# Designing a minibinder for a Clostridium UspA domain

The target is the UspA domain-containing protein of Clostridium cylindrosporum DSM 605.

Target sequence: MKIKNILIPLDDSERTLESINTTKVLFDKDKAAIKLLHIVDNYDVRGIDARNPNTASDLSKDVLDKGESLLNGYNVEKIAVLGSHSSVVTDILKTIDSNEVDLVIMTKTGKGLFDKYIVGSVTSHILKRSPVPVMIIP

Starting minibinder: MIFKFSDKDGKIKELEIDKDGTIEVKKGGNKLRLKATENHLKVDIESDKKKLDFILRIARRRNEDFSDMIIEIVEKLLKKVES

This is the structural model for those sequences.
Amino acid sequence: MKIKNILIPLDDSERTLESINTTKVLFDKDKAAIKLLHIVDNYDVRGIDARNPNTASDLSKDVLDKGESLLNGYNVEKIAVLGSHSSVVTDILKTIDSNEVDLVIMTKTGKGLFDKYIVGSVTSHILKRSPVPVMIIP
Amino acid sequence: MIFKFSDKDGKIKELEIDKDGTIEVKKGGNKLRLKATENHLKVDIESDKKKLDFILRIARRRNEDFSDMIIEIVEKLLKKVES
Repeated sequence: MKIKNILIPLDDSERTLESINTTKVLFDKDKAAIKLLHIVDNYDVRGIDARNPNTASDLSKDVLDKGESLLNGYNVEKIAVLGSHSSVVTDILKTIDSNEVDLVIMTKTGKGLFDKYIVGSVTSHILKRSPVPVMIIP
Repeated sequence: MIFKFSDKDGKIKELEIDKDGTIEVKKGGNKLRLKATENHLKVDIESDKKKLDFILRIARRRNEDFSDMIIEIVEKLLKKVES
């Protein structure tokens, strides 16, 4: 039986945690390896020392630890990325390629509080460009 | 593409993508609706306590077979509705 490598991009909104709830319904602990991803969307790290090798981990700690706490018993890897001068979409796609991801589970909108019925620009680009299936939580 | 699923009683159900296919299962106040279109599987679950819906886009750009994952997801959902 093949274990599924599942990528779950998170931001600091409660909405993105719904992807974790769906994952737990659909995939048993012994059939999934969960990769939680947080991208710090500010490559200009004004006031933050980007030379510190732990800067991404420090900035992502609260988001990733919260997601991990909801996944007791799962194989979980936490991935923190300082956003590059390229887009968040590019960073997600690179993560898919370098981690042998089988499935992406993400919400329809991330940070837009007022656009519940509109697919976020990151999500729409991932839907167009992902080399693997993408599950969208409305 | 055609996906074949087993319910908890071993009955085979089929869902054909590329032709509008809908599977609807109701049991004990629970409802599962699966609708396939060309590149998407839409899932709706209604129950007294919890709603689960999502859209799964099927990536056909790689020479990989994702049908086993889709079958596993649908079989899991059928078992939850029928239990």

Every structure and binding effect here is a computed estimate that only experiments could confirm.

## The helix and its neighbours

Q: What happens when the binder swaps leucine 52 to tyrosine, arginine 57 to methionine, lysine 76 to tryptophan and lysine 80 to proline? On the target, Leu52 touches Thr22 and Val25, Arg57 hydrogen-bonds to Leu127 and Val134, Lys76 meets Leu26 and Asp28, and Lys80 touches Val25.

A: The mutant takes a large predicted loss and cannot be placed reliably, so the starting design remains the incumbent. Proline may disrupt the helix, and the aromatics may crowd the interface.

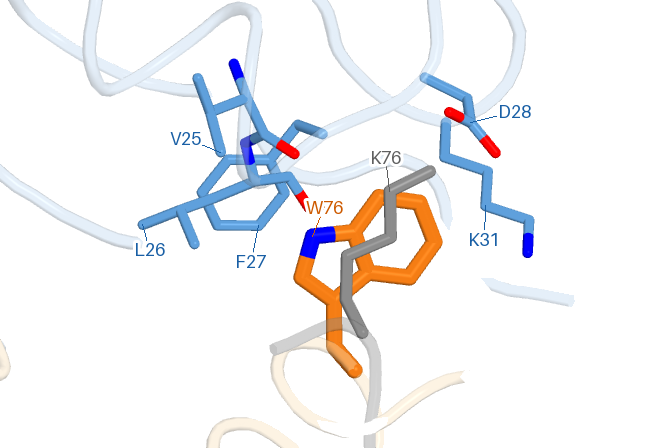
Binder lysine 76 to tryptophan, overlaid on the earlier pose near Leu26 and Asp28, with the old side chain gray, the new one orange and target residues blue. Only one of the repeated predictions is pictured each time, with dashes for its possible hydrogen bonds; the text follows the consensus of the predictions, so the two can differ.

Q: What about arginine 60 to lysine with aspartate 68 to glutamate? Arg60 has no lasting contact, while Asp68 forms a salt bridge with the target's Lys4.

A: A predicted loss follows, again with an uncertain pose. Both swaps preserve charge, so side-chain shape or reach may matter.

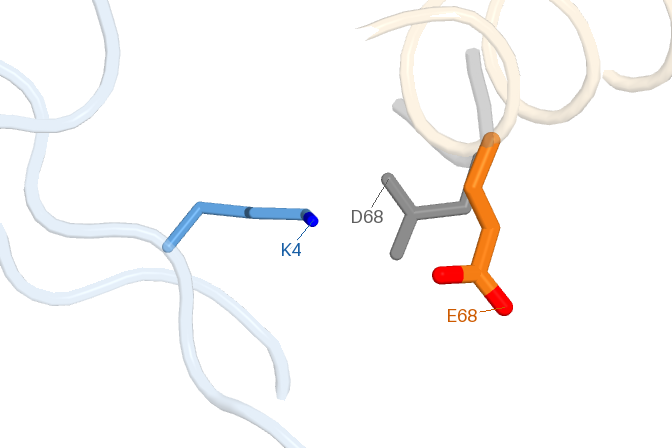
Aspartate 68 to glutamate beside target Lys4.

Q: How do aspartate 65 to arginine and isoleucine 73 to leucine fare? Asp65 has no steady partner, and Ile73 rests against the target's Leu26 and Phe27.

A: They bring a predicted loss. With no dependable pose, the charge reversal and the reshaped hydrophobic side chain are both suspects.

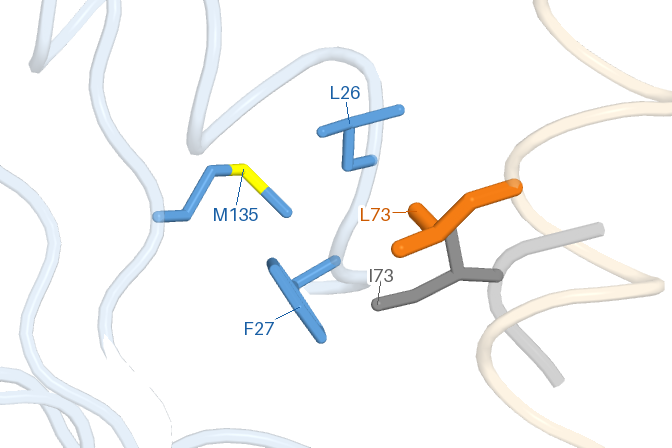
Isoleucine 73 to leucine near target Leu26, Phe27 and Met135.

## The loop and the hydrophobic patches

Q: What comes of isoleucine 45 to methionine, alanine 59 to proline, arginine 60 to lysine and lysine 76 to isoleucine? Ile45 and Arg60 lack steady contacts. Ala59 touches the target's Val132 and Pro133, and Lys76 lies on target Leu26 while pairing with Asp28.

A: A large predicted gain makes this the incumbent. Pro59 adds target Pro131, and Ile76 trades the salt bridge for target Phe27. Binder Ile58 now reaches target Pro133, while binder Ile73 leaves its old partners. Met45 and Lys60 stay unengaged. A stiffer loop and better hydrophobic packing are plausible reasons, though no swap is isolated.

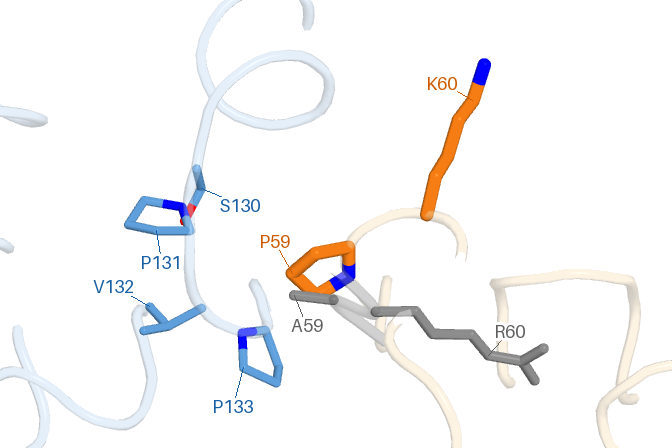
Alanine 59 to proline and arginine 60 to lysine beside target Pro131, Val132 and Pro133.

Q: What follows lysine 50 to serine, phenylalanine 54 to tyrosine, arginine 62 to tyrosine and lysine 80 to leucine? On the target, Lys50 grazes Val25, Phe54 contacts Leu26 and Met135, Arg62 brushes Pro131, and Lys80 lies against Val25 and hydrogen-bonds to its backbone.

A: The predicted loss is large. Tyr54 adds target Ile137, Ser50 and Tyr62 make only glancing contact, and Leu80 loses the hydrogen bond and most of the packing. That loss, or a hydroxyl in a greasy patch, could be responsible.

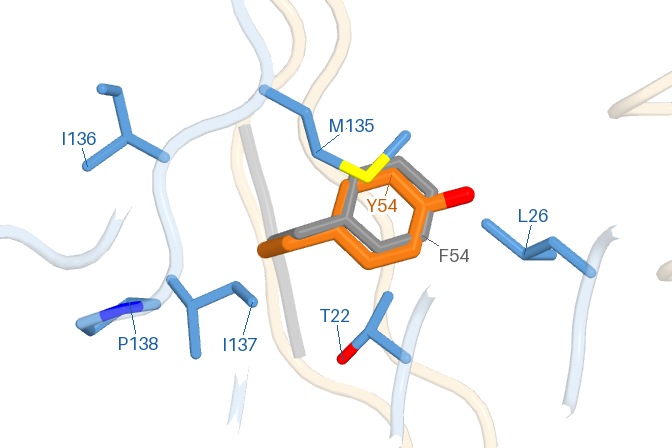
Phenylalanine 54 to tyrosine among target Leu26, Met135 and Ile137.

Q: And lysine 50 to glutamate, isoleucine 55 to leucine, arginine 57 to serine and methionine 69 to valine? Lys50 skims target Val25. Ile55 and Arg57 pair backbones with target Ile136 and Val134, and Arg57 also holds target Leu127. Met69 touches the target's Ile3, Asp102, Leu103 and Pro133.

A: This is a predicted gain, and all four swaps carry forward. Glu50 settles against target Val25, and Val69 keeps target Ile3 and Pro133. The hold on Leu127 goes, but both backbone pairings survive, suggesting that strand pairing matters more than the arginine's reach.

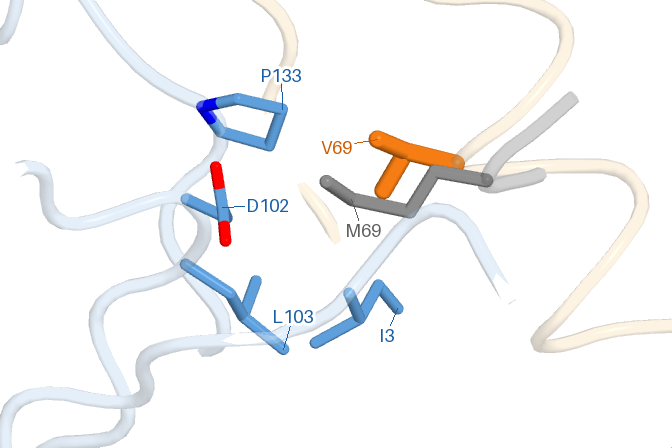
Methionine 69 to valine near target Ile3, Asp102, Leu103 and Pro133.

## Along the pairing strand

Q: What do glycine 21 to aspartate and aspartate 53 to glutamate do? Gly21 makes no steady contact, and Asp53 touches the target's Pro138.

A: Predicted binding is essentially unchanged, and the incumbent stays. Glu53 still touches Pro138 and Asp21 finds no partner, so either acid seems acceptable at 53.

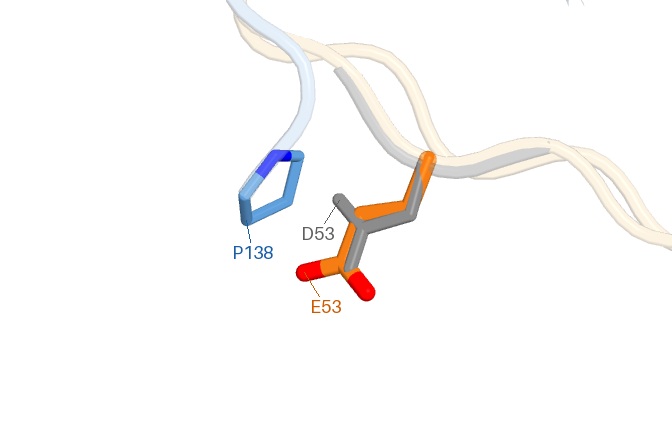
Aspartate 53 to glutamate beside target Pro138.

Q: How about leucine 52 to tyrosine with proline 59 to tyrosine? Leu52 meets the target's Thr22, Val25 and Leu26, and Pro59 spans its Pro131, Val132 and Pro133.

A: Together they give a large predicted loss. Tyr52 retains only Val25, and Tyr59 leaves its patch for target Leu127. The rings seem to fit poorly where smaller side chains nestle.

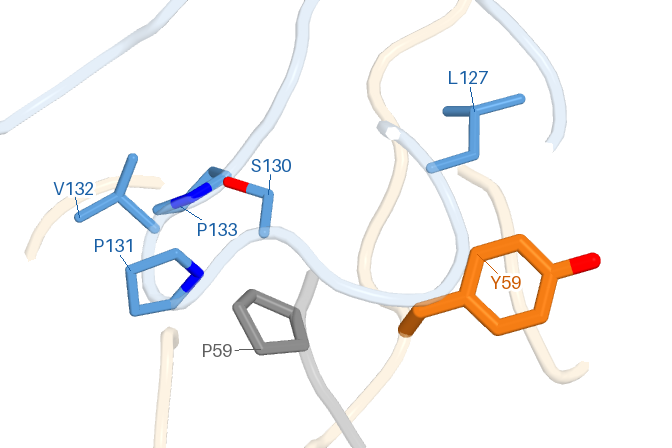
Proline 59 to tyrosine near target Leu127 and Pro131 through Pro133.

Q: What happens with leucine 52 to arginine, isoleucine 58 to methionine, proline 59 to alanine and glutamate 72 to lysine? Leu52 and Pro59 sit as just described, and Ile58 touches target Pro133. Glu72 lies against the target's Met1 and Ile3 and hydrogen-bonds to its Lys2 and Ile3 backbone.

A: The result is a large predicted loss with no trustworthy pose. Arginine brings charge to a hydrophobic site, and lysine cannot accept hydrogen bonds as glutamate does. Either could contribute.

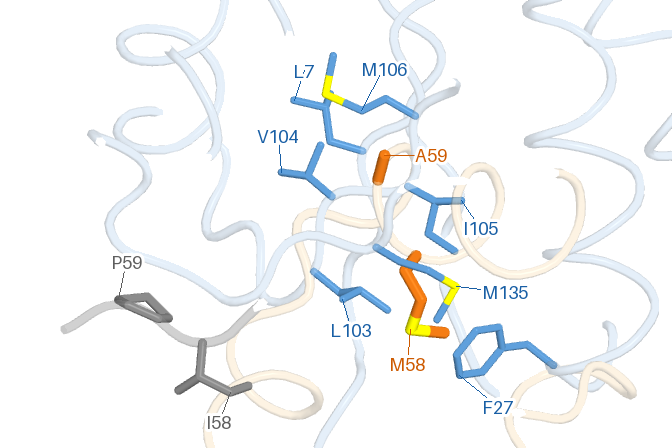
Proline 59 to alanine and isoleucine 58 to methionine, overlaid on the earlier pose, with target Phe27, Leu103 and Met135 among the residues drawn.

Q: What of leucine 52 to isoleucine, aspartate 53 to asparagine, leucine 56 to alanine and aspartate 68 to proline? On the target, Leu52 covers Thr22, Val25 and Leu26, Asp53 touches Pro138, Leu56 meets Met135, and Asp68 lies against Lys2.

A: A large loss is predicted. Ile52 keeps only Val25, and Ala56 just grazes target Val134 and Met135. Asn53 and Pro68 retain their partners. Thinner hydrophobic packing is a likely cause, and proline may strain the helix.

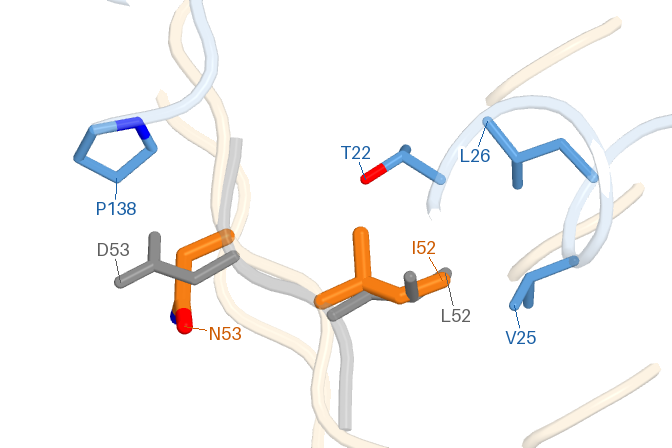
Leucine 52 to isoleucine and aspartate 53 to asparagine near target Thr22, Val25, Leu26 and Pro138.

Q: Where do phenylalanine 54 to isoleucine, glutamate 64 to tyrosine, aspartate 68 to glutamate and valine 69 to alanine lead? Glu64 has no steady partner. On the target, Phe54 bridges Leu26 and Met135, Asp68 touches Lys2, and Val69 meets Ile3 and Pro133.

A: They lead to a predicted loss. Ile54 lets go of Leu26, Ala69 lets go of Pro133, Glu68 only brushes Lys2, and Tyr64 stays unengaged. The smaller side chains at 54 and 69 probably cannot span their sites.

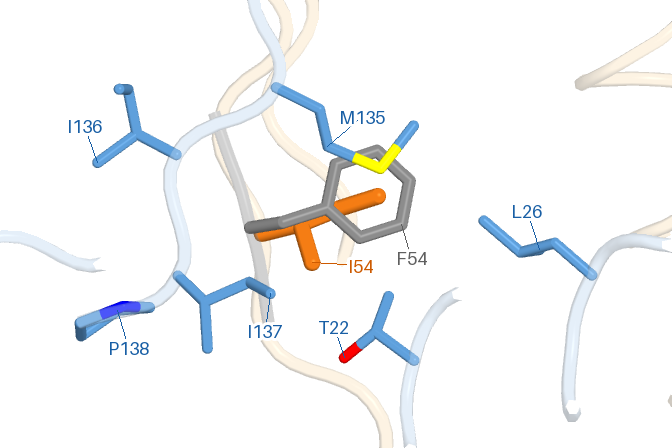
Phenylalanine 54 to isoleucine near target Leu26 and Met135.

## The scaffold and the contact face

Q: What is the effect of lysine 8 to leucine and lysine 42 to isoleucine? Neither lysine, one in a loop and one in a strand, steadily touches the target.

A: The mutant earns a predicted gain and becomes the incumbent. Neither new residue engages the target, though binder Leu55 now also leans on target Ile136. The contacts do little to explain this result.

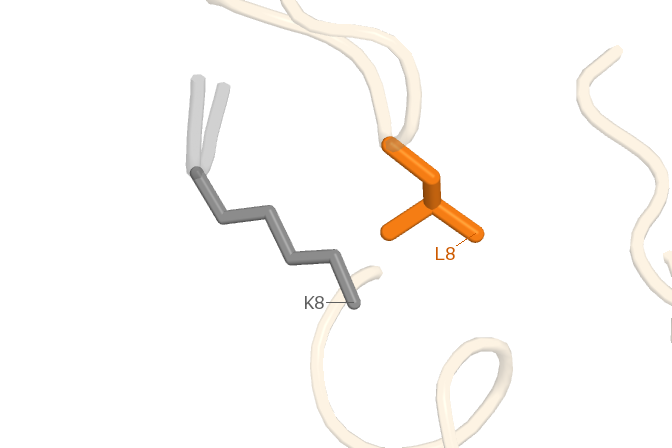
Lysine 8 to leucine, with the old binder overlaid on the new pose and no target residue close enough to draw.

Q: How does the binder take leucine 52 to isoleucine, phenylalanine 66 to glutamate, valine 69 to arginine and isoleucine 76 to tyrosine? On the target, Leu52 touches Val25 and Leu26, Phe66 covers Val132 and Pro133, Val69 meets Ile3 and Pro133, and Ile76 contacts Leu26 and Phe27.

A: It suffers a large predicted loss. Glu66 disengages, Arg69 only skims Pro133, Ile52 drops Leu26, and Tyr76 drops Phe27. A new salt bridge from binder Asp44 to target Lys116 does not compensate. Charges probably suit the nonpolar surface around Pro133 poorly.

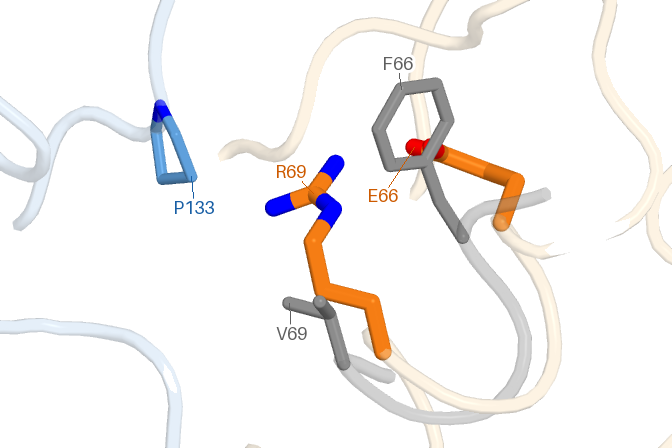
Valine 69 to arginine and phenylalanine 66 to glutamate near target Pro133, with the old binder overlaid on the new pose.

Q: What about leucine 52 to phenylalanine with isoleucine 58 to lysine? Leu52 touches the target's Val25 and Leu26, and Ile58 its Pro133.

A: Here the prediction is a large loss. Phe52 keeps both partners, while Lys58 loses Pro133. That missing contact may matter, but every mutant replacing Leu52 has fared badly, so the ring remains a suspect.

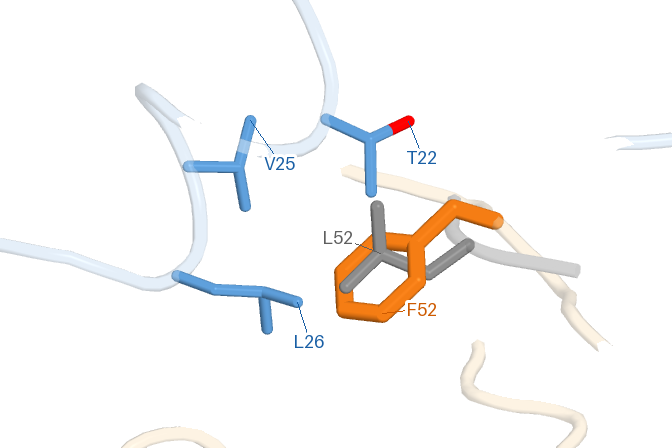
Leucine 52 to phenylalanine beside target Thr22, Val25 and Leu26.

## Around the target's Met135 and Leu26

Q: What comes of leucine 56 to phenylalanine and aspartate 68 to serine? Leu56 rests on the target's Met135, and Asp68 on its Lys2.

A: The pair gives a predicted loss. Phe56 adds target Leu103 and Pro133, and Ser68 moves to hydrogen-bond with target Met1, but binder Phe54 slips off target Leu26. The bulkier ring may displace its neighbour, or the acid may be missed.

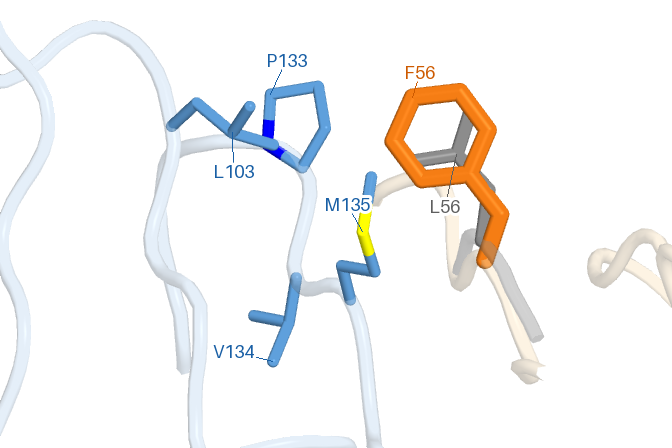
Leucine 56 to phenylalanine near target Leu103, Pro133 and Met135.

Q: And leucine 56 to threonine with aspartate 68 to arginine, replacing those same contacts with target Met135 and Lys2?

A: This time the predicted loss is large. Thr56 hydrogen-bonds to the target's Val134 backbone but gives up Met135, and Arg68 merely brushes target Met1. Lost hydrophobic cover and a positive charge near the target's lysines are both plausible causes.

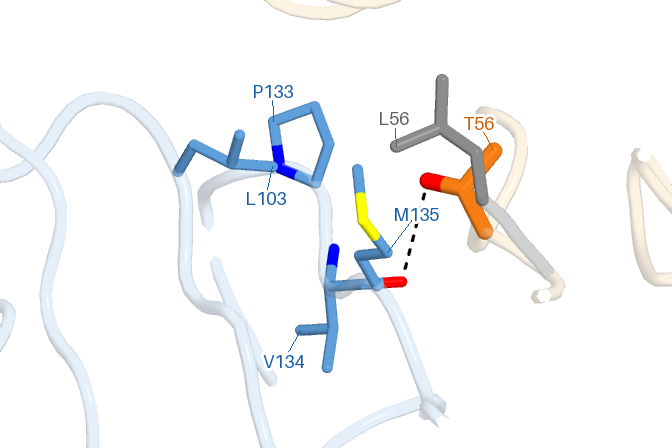
Leucine 56 to threonine near target Val134 and Met135.

Q: What follows isoleucine 73 to alanine and isoleucine 76 to tyrosine? Ile73 touches the target's Ile3, and Ile76 its Leu26 and Phe27.

A: A large predicted loss comes with a shifted pose. Ala73 only grazes Leu26, Tyr76 moves to target Val25, and binder Val69 loses Ile3. Shrinking one side chain while enlarging the other probably unseats the helix.

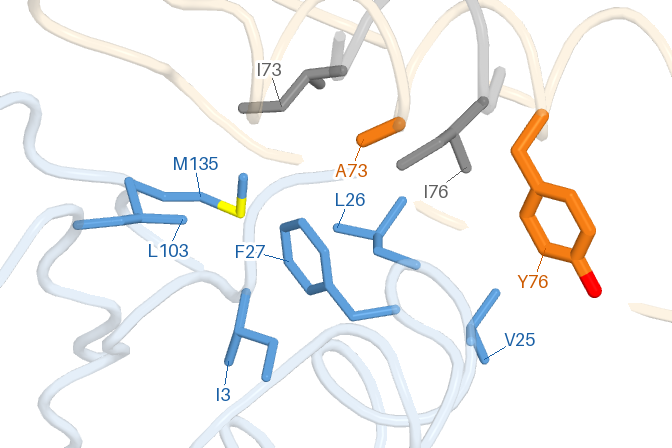
Isoleucine 76 to tyrosine and isoleucine 73 to alanine near target Ile3, Val25, Leu26 and Phe27.

## What this target wants

The best design is the incumbent that gained Leu8 and Ile42, which also carries Met45, Glu50, Leu55, Ser57, Pro59, Lys60, Val69 and Ile76. It shows a large predicted gain over the start, with a confidently modelled interface.

Final minibinder: MIFKFSDLDGKIKELEIDKDGTIEVKKGGNKLRLKATENHLIVDMESDKEKLDFLLSIPKRRNEDFSDVIIEIVEILLKKVES

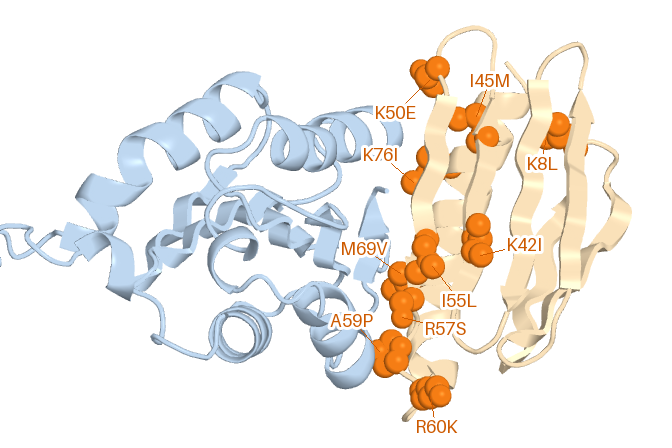
The final complex, with the target pale blue, the binder pale orange and side chains that differ from the start as orange spheres.

The predictions favor a binder strand whose backbone at 55 and 57 pairs with the target's Ile136 and Val134, flanked by well-fitted hydrophobic side chains. Binder Leu52, Phe54, Ile76 and Leu77 gather around target Leu26, with Phe54 and Leu56 covering target Met135. Binder Ile58, Pro59, Phe66 and Val69 surround target Pro133, and Val69 and Ile73 meet target Ile3.

At the rim, they favor binder Asp68 and Glu72 against the target's N-terminus, and Glu50 and Lys80 beside its Val25.

Because swaps always come in groups, single-position preferences remain inferences. Still, the predictions argue against charges at 52, 58, 66 and 69, aromatics at 52, 56, 59 and 76, trimming 54, 56 or 73, and proline in the helix. A snug fit appears to count for more than extra bulk.